# Nanobody substitutions at a ribonuclease P protein surface

An arginine projecting from a β-strand marked the binding site on the target, the ribonuclease P protein component from Prevotellaceae. The starting nanobody (VHH) reached it with both CDR1 and CDR2. Nothing was measured at the bench: all structures and all effects on binding were computed.

Target sequence: MEKPFGFPKIEHLCLRTDVEALFASGSRASSVYPLRAVYRLVDHDGKEPKVKVLISVSKRCFKHAVDRNRAKRQLREAYRHHKDILREALPENTALHIGFLWLSNKPVTSAVVEERLVKLMQNVGDKLLKEQENKNNE

Starting nanobody: QVQLVESGGGLVQAGGSLRLSCAASGFIPSNAAMAWFRRAPGKEREFVAAIELIDDSTFYTDSVKGRFTISRDHAKNTVSLQMNSLRPEDTAVYYCATLGLLPALDYWGQGTRVTVSA

In silico complex, binder last:
Amino acid sequence: MEKPFGFPKIEHLCLRTDVEALFASGSRASSVYPLRAVYRLVDHDGKEPKVKVLISVSKRCFKHAVDRNRAKRQLREAYRHHKDILREALPENTALHIGFLWLSNKPVTSAVVEERLVKLMQNVGDKLLKEQENKNNE
Amino acid sequence: QVQLVESGGGLVQAGGSLRLSCAASGFIPSNAAMAWFRRAPGKEREFVAAIELIDDSTFYTDSVKGRFTISRDHAKNTVSLQMNSLRPEDTAVYYCATLGLLPALDYWGQGTRVTVSA
């Protein structure tokens, strides 16, 4: 039985070429301050998770590693509890690569991080569902 | 290689306005954003505002919402920050930057100084 709130390493977007493709033209973006998402749809090969995630907190936001690691933990915790939002929005045979970027240089409570990440993922999911509806109505 | 050049800084009295510009040269991917950061004396750099290059949507730090407006001129490949109702705490060096997921793809301008006197 798959654990419903896990975030295993296989769901991490870590291949260099995949990360580079996420930055390239053709990827989409959406933001809910203090978070930003960049994402792209890829063909699902049946072996990989439907969603792979990169989390980025740069030195431009927090000089000290302890603060960057705290922000990353907050974001991972919020993501793992709500990951169905993105999975349920994906068309059949389609997977999602998504990166989350932290923008604030000030600490943010875990409750606010969760609220803003959920809203951000809902916004992305709505765009994906509308694109599927448009294809079905051709 | 991307180069960013800021302009428009200066001295202004509280309540006044300034418009900053950032001229970009080189290729910036459409999934990036252009952003303004600022560094007040003795403080760390902080995010101010950004505009998504793909759809011109904007987002701001809370302390500047309603006072600052970020915009683009697609013909001139520039990004501007209109700063209204300026306060002494807005005094800082303002930096234009690209906003991406990879730090190696973050480009920074040299900065332009804004001083808001009481």
């Amino acid at each position: 039985m798959e654990k419903p709130f896990g975030f295993p390493k296989i769901e991490h977007l870590c291949l260099r070429t995949d990360v580079e493709a996420l930055f390239a033209s053709g990827s989409r973006a959406s933001s809910v301050y203090p978070l930003r998402a960049v994402y792209r749809l890829v063909d699902h090969d049946g072996k990989e998770p439907k969603v792979k995630v990169l989390i980025s907190v740069s030195k431009r936001c927090f000089k000290h590693a302890v603060d960057r690691n705290r922000a990353k933990r907050q974001l991972r915790e919020a993501y793992r509890h709500h990951k169905d939002i993105l999975r349920e929005a994906l068309p059949e045979n389609t997977a999602l690569h998504i990166g989350f970027l932290w923008l604030s240089n000030k600490p943010v409570t875990s409750a606010v991080v969760e609220e803003r990440l959920v809203k951000l993922m809902q916004n992305v999911g709505d765009k994906l569902l509308k694109e599927q509806e448009n294809k079905n109505n051709e | 290689q991307v180069q960013l050049v800021e302009s428009g800084g200066g001295l202004v009295q509280a309540g006044g306005s300034l418009r900053l510009s950032c001229a970009a040269s080189g290729f910036i991917p459409s999934n990036a954003a252009m952003a303004w950061f600022r560094r007040a004396p003795g403080k760390e750099r902080e995010f101010v505002a950004a505009i998504e290059l793909i759809d011109d949507s904007t987002f701001y730090t809370d302390s500047v919402k309603g006072r600052f407006t970020i915009s683009r001129d697609h013909a001139k490949n520039t990004v501007s920050l209109q700063m209204n109702s300026l306060r002494p705490e807005d005094t800082a060096v303002y930096y234009c930057a690209t906003l991406g997921l990879l730090p190696a793809l973050d480009y920074w301008g040299q900065g332009t100084r804004v001083t808001v006197s009481a």

Residues were numbered sequentially along each chain, not by an antibody scheme. Target Arg36 formed a salt bridge with binder Glu52 and a hydrogen bond with the backbone of binder Asn31. Binder Phe47 and Phe59 rested against target Tyr33, while CDR3 reached target Val38 and Arg60. This design served as the first lead.

## 1. D106S

D106S was modeled in CDR3 and appeared to leave binding unaffected. Binder Asp106 had formed a salt bridge with Arg60 in a target loop, whereas the neutral serine found no lasting partner. The ion pair therefore seemed dispensable. The lead was unchanged.

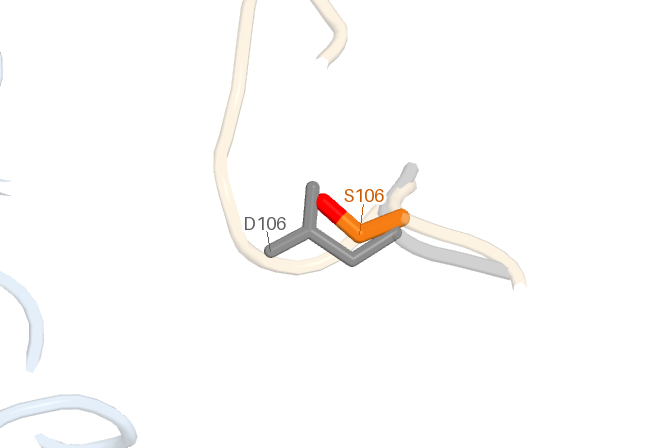
D106S, with the old binder laid onto the new pose, the old side chain gray and the new orange; target residues, otherwise blue, are too distant to appear. Here and below, any dashes link polar atoms that lie close in one sampled model; a bond that most other predictions lack is treated as absent in the text.

## 2. L101T

The L101T variant was predicted to bind about as strongly as the current lead. In CDR3, binder Leu101 had lain against target Val38, and the smaller, more polar threonine only grazed target Phe23. The leucine's hydrophobic contact apparently added little, and the substitution was not kept.

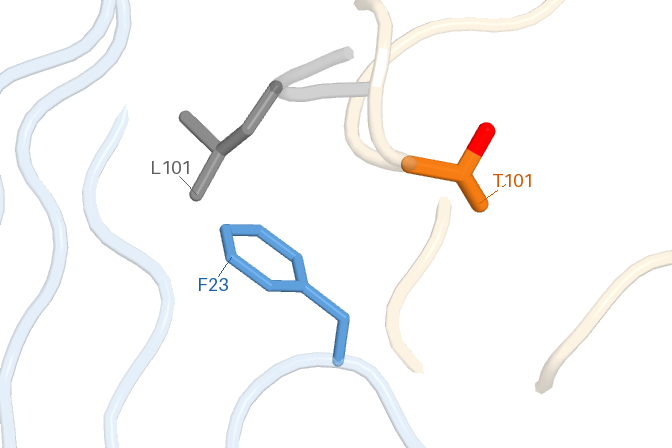
L101T beside target Phe23, with the old binder laid onto the new pose.

## 3. N31Y

The modeled complex suggested that N31Y greatly loosened binding relative to the current lead. Besides its backbone bond to target Arg36, Asn31 of CDR1 had hydrogen-bonded to the backbone of target Ala24 and touched target Ser27. The variant could not be placed reliably and was dropped. A phenol ring may have been too bulky beside this target loop.

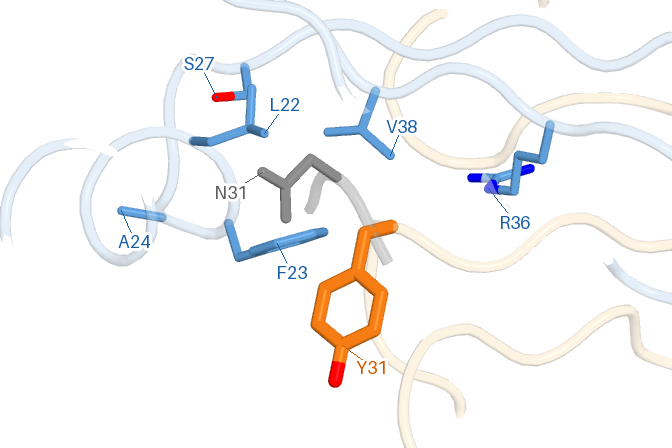
N31Y with target Phe23, Ala24, Ser27 and Arg36.

## 4. A33S and G100P

Introducing A33S and G100P was predicted to lower binding. Ala33 of CDR1 had brushed target Arg36, and Gly100 of CDR3 had lightly touched target Phe23, Arg36 and Leu101. No dependable pose emerged, and neither substitution was kept. Proline may have restricted the loop, or the serine hydroxyl may have fitted poorly, but the effects could not be separated.

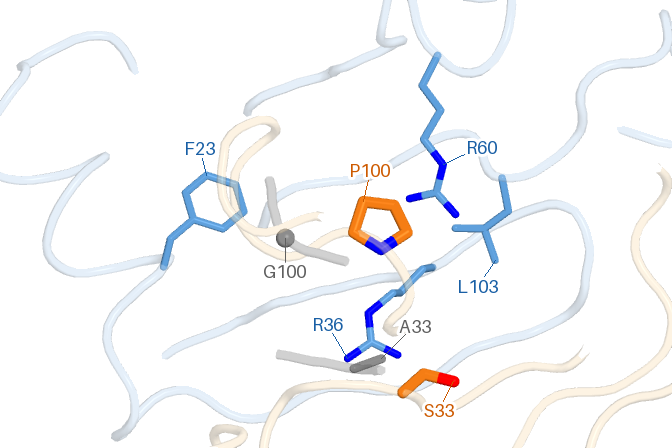
G100P and A33S with target Phe23, Arg36, Arg60 and Leu103.

## 5. N31R

For N31R, the prediction was that binding deteriorated. Arginine replaced the short binder amide near target Ala24 and Ser27 with a long, charged chain. The pose became uncertain, and the variant was set aside. Since arginine also donates hydrogen bonds, polarity alone seemed insufficient without a suitable size and shape.

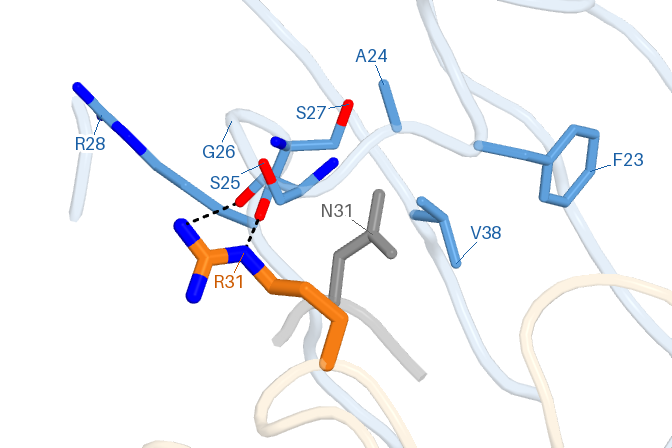
N31R with target Phe23 through Arg28 and Val38.

## 6. F59L

With F59L, the complex was predicted to form about as readily as before. Phe59 of CDR2 had covered target Ser31, Tyr33 and Leu103. Leucine retained the first two contacts, and binder Ser30 gained a hydrogen bond to the backbone of target Ser25. An aliphatic side chain thus seemed adequate, but the lead stayed as it was.

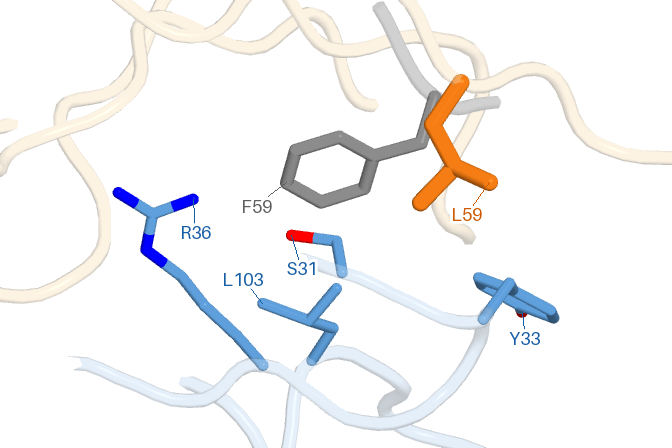
F59L with target Ser31, Tyr33, Arg36 and Leu103.

## 7. N31F

N31F, when modeled, appeared to impair binding. Phenylalanine had no side-chain donor to replace the bond from binder Asn31 to the target Ala24 backbone. The variant lacked a reliable pose and was rejected. Together with tyrosine and arginine, it suggested a preference for a compact polar residue here.

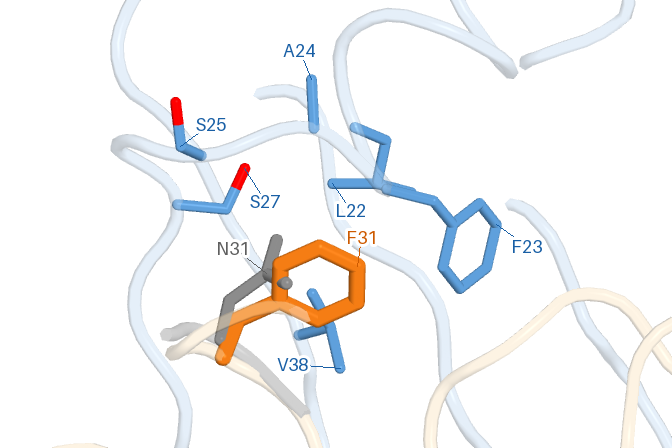
N31F with target Phe23, Ala24, Ser25 and Ser27.

## 8. L99D and G100E

The variant carrying L99D and G100E was predicted to bind far more weakly than the current lead. Both CDR3 residues had lightly touched target Arg36, with binder Leu99 also near target Arg60 and Leu103, and binder Gly100 near target Phe23 and Leu101. The variant could not be positioned with confidence and was discarded. Despite the nearby arginines, burying carboxylates beside hydrophobic residues may have been costly.

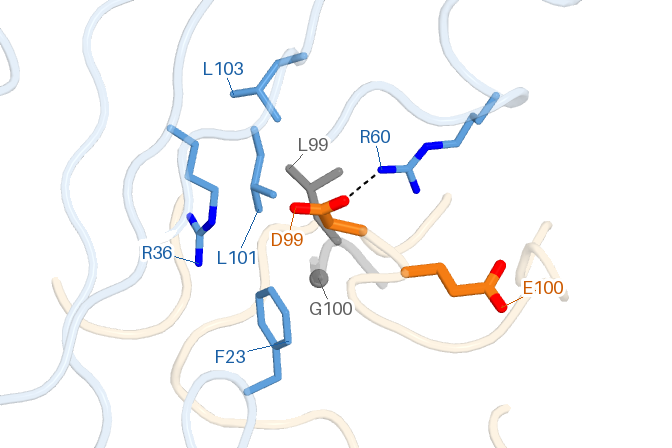
L99D and G100E with target Phe23, Arg36, Arg60, Leu101 and Leu103.

## 9. L101P and D106P

Modeling suggested that L101P and D106P together tightened binding, and this variant became the current lead. Binder Pro101 exchanged leucine's packing against target Val38 for glancing contacts with target Phe23, Val38 and Leu101. Binder Pro106 gave up the salt bridge to target Arg60 and just reached target Leu103.

The pose shifted, bringing binder Phe37 against target Tyr33 and binder Glu52 against target Ala29. Framework Glu44 replaced Glu46 as the partner of target Lys106. Proline restricts the backbone, so the gain may have come from loop shape, although this variant did not distinguish the two substitutions.

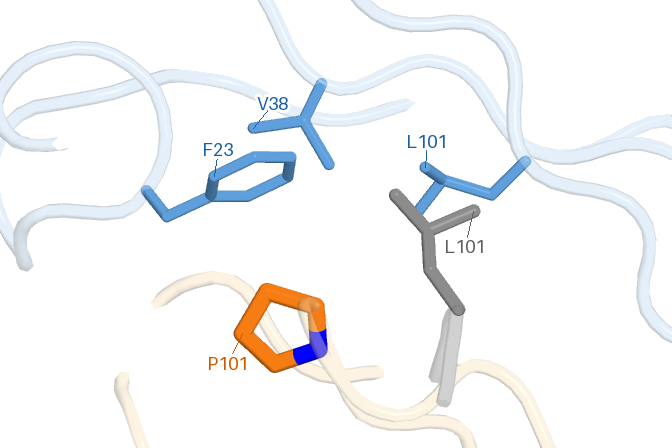
L101P with target Phe23, Val38 and Leu101, the old binder laid onto the new pose.

## 10. D55E

Introducing D55E in CDR2 sharply lowered predicted binding, and it was not adopted. Glutamate preserved the salt bridge that binder Asp55 made with Lys127 on a target helix. However, binder Ser57 lost its hydrogen bond to that lysine, and binder Glu52 and Phe59 lost packing against target Ala29 and Val32, respectively. New contacts from binder Phe59 to target Ser31 and binder Pro101 to target Phe23 did not compensate. The extra methylene probably disturbed the seating of CDR2.

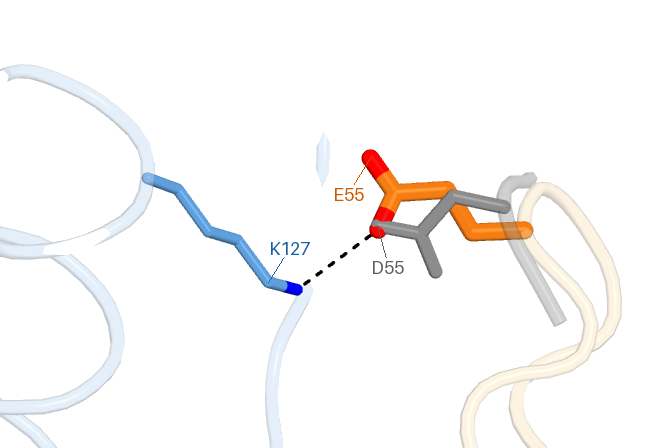
D55E with target Lys127.

## 11. L102K

For L102K, computed binding improved, and the substitution was carried forward. Leu102 of CDR3 had rested on target Phe23, whereas lysine only skimmed target Phe23 and Leu101. These contacts did not explain the gain.

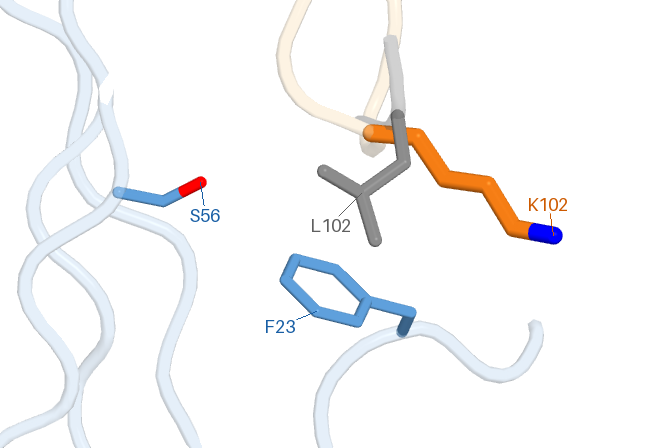
L102K with target Phe23 and Ser56.

## 12. P101L

Upon the reversion P101L, the complex was predicted to form far less readily, so proline stayed. Of the proline's light contacts with target Phe23, Val38 and Leu101, leucine kept only the first, and binder Pro103 lost its packing against target Phe23. This isolated a contribution from binder Pro101 in the current lead, plausibly through positioning its neighbors in CDR3.

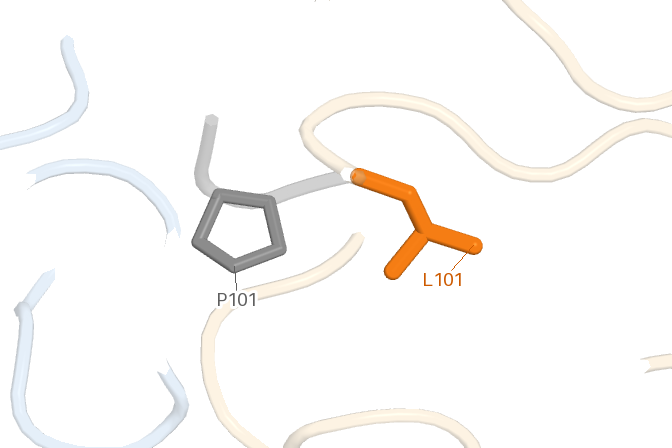
P101L, with the old binder laid onto the new pose and no target residue near enough to draw.

## 13. A104G

A104G was modeled in CDR3 and appeared to enhance binding, giving a new lead. Alanine had lightly touched target Arg60, Trp102 and Leu103. Glycine brushed target Ser58, Cys61, Trp102 and Leu103, while the backbone of binder Gly100 lost a hydrogen bond to target Arg36. The contacts offered no clear cause, though removing the methyl group may have let the loop settle more easily.

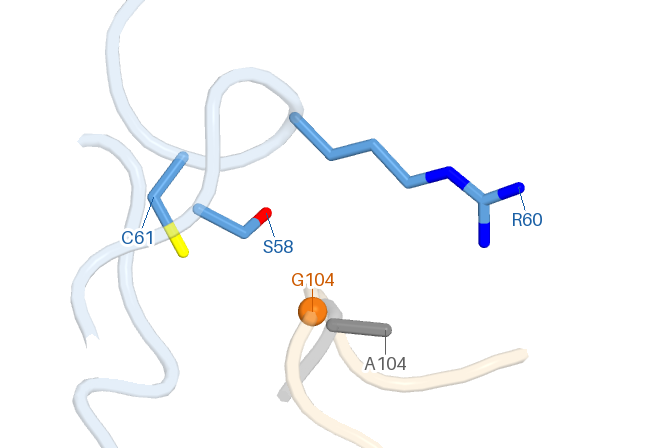
A104G with target Ser58, Arg60 and Cys61.

## 14. N31F and L99E

The variant combining N31F and L99E was predicted to bind much more weakly than the current lead. Binder Asn31 had hydrogen-bonded to target Ala24 and Arg36, and binder Leu99 had lain against target Leu103. No trustworthy pose remained, and the pair was dropped. N31F had been unfavorable alone in the starting design, and a charge facing the target leucine may have added to the loss.

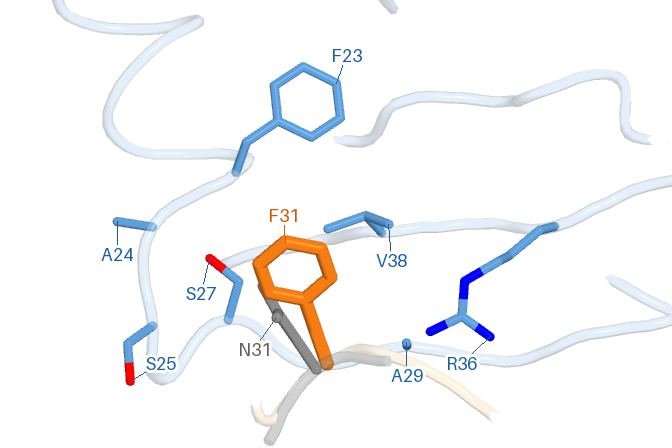
N31F with target Phe23, Ala24, Ser27 and Arg36, the variant laid onto the earlier design's pose.

## 15. E52V and P101A

The model indicated that E52V with P101A loosened binding greatly. Glu52 of CDR2 had contacted target Ala29 and Ser30, hydrogen-bonded to the backbone and side chain of target Ser31, and paired with target Arg36. Valine could supply none of those polar side-chain bonds, and alanine lacked the rigidity of binder Pro101 near target Phe23. Either change could have caused the loss. The pose was unresolved, and neither was kept.

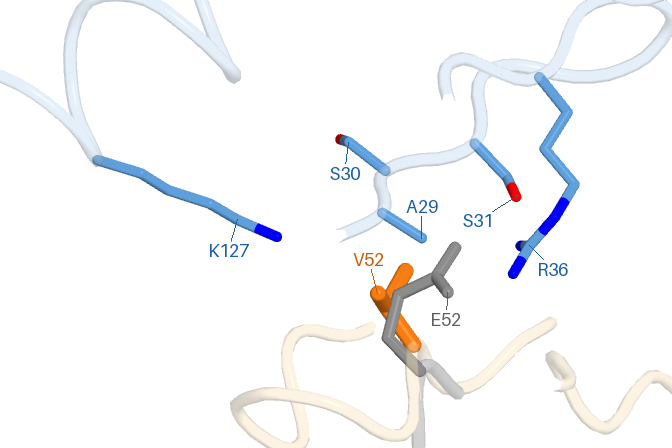
E52V with target Ala29, Ser30, Ser31, Arg36 and Lys127, the variant laid onto the earlier design's pose.

## 16. D55Q

Introducing D55Q was predicted to lower binding steeply, and aspartate was retained. The salt bridge to target Lys127 gave way to a hydrogen bond with the target Ala29 backbone, and the pose moved. As with D55E, binder Ser57 lost target Lys127 and binder Glu52 lost target Ala29. Both replacements were longer than aspartate, suggesting that length mattered whether or not the charge remained.

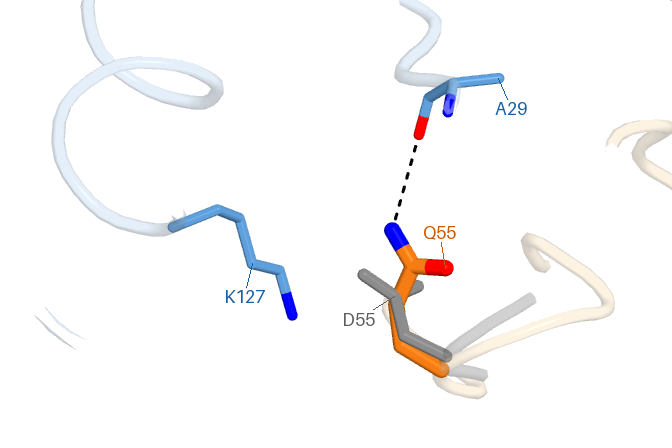
D55Q with target Ala29 and Lys127.

## 17. I54L and L99I

For I54L with L99I, predicted binding held steady, and the lead was unchanged. Ile54 of CDR2 had grazed target Ser27 and Ala29, whereas leucine leaned on target Arg28. Binder Ile99 preserved the contact with target Leu103 and added one with target Arg36. These conservative hydrophobic exchanges seemed tolerated, but the extra packing brought no evident benefit.

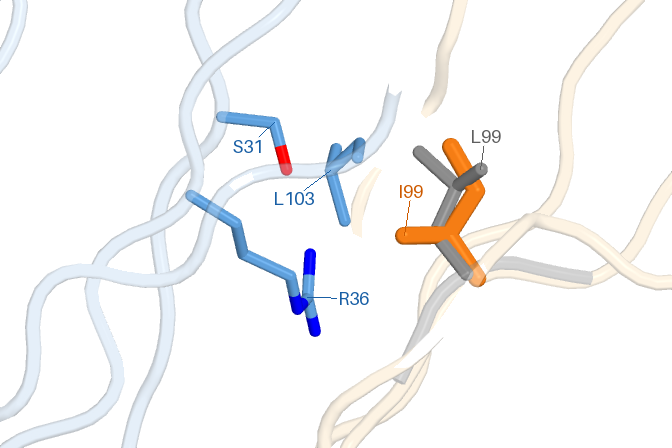
L99I with target Ser31, Arg36 and Leu103.

## 18. D55Q and G104L

With D55Q and G104L, the complex was expected to form much less readily, and the pair was rejected. The variant removed the charged partner of target Lys127 and added bulk where glycine had skirted target Ser58, Cys61, Trp102 and Leu103. It yielded no reliable pose. Because D55Q alone had caused a large predicted loss, the role of G104L remained unknown.

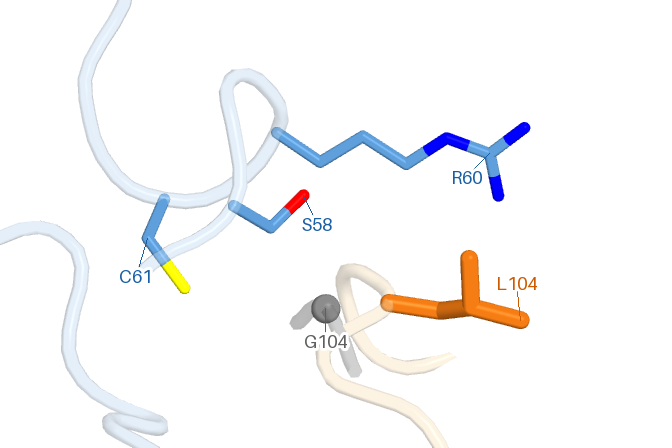
G104L with target Ser58, Arg60 and Cys61.

## Best design and predicted preferences

The best design was variant 13, which carried L101P, L102K, A104G and D106P, all in CDR3. It was predicted to bind far better than the starting nanobody, and its interface was modeled with confidence.

Final sequence: QVQLVESGGGLVQAGGSLRLSCAASGFIPSNAAMAWFRRAPGKEREFVAAIELIDDSTFYTDSVKGRFTISRDHAKNTVSLQMNSLRPEDTAVYYCATLGPKPGLPYWGQGTRVTVSA

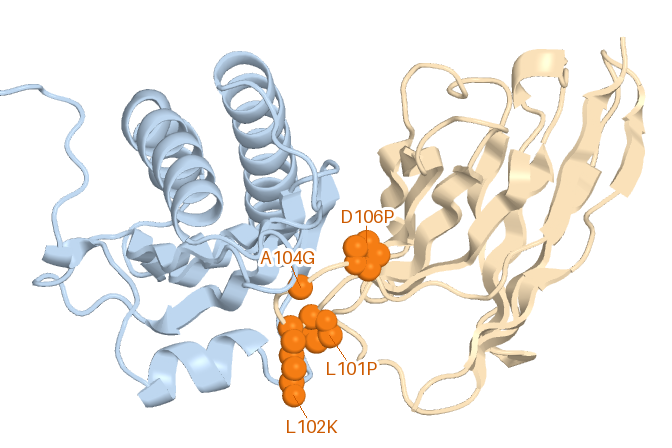
The whole final complex, with the target pale blue, the binder pale orange and side chains that differ from the start as orange spheres.

The predictions favored closely fitted polar residues in CDR1 and CDR2: a compact Asn31 for the target Ala24 backbone, an acidic Glu52 for target Ser31 and Arg36, and a short, acidic Asp55 alongside Ser57 for target Lys127. The case for Glu52 rested mainly on its contacts, since it was never changed alone. Hydrophobic packing came from binder Phe37, Phe47 and Phe59 around target Tyr33, and from leucine or isoleucine at binder position 99 against target Leu103.

Further along CDR3, the predictions favored a rigid Pro101, Lys102 and a minimal Gly104, with Pro106 present but never tested alone. In this loop, binder Pro103 met target Phe23 and Ser56, and binder Leu105 lay against target Arg60, Cys61, Ser104 and Asn105. The predictions argued against large side chains at binder position 31, longer ones at 55, paired acidic residues at 99 and 100, and a return to leucine at 101.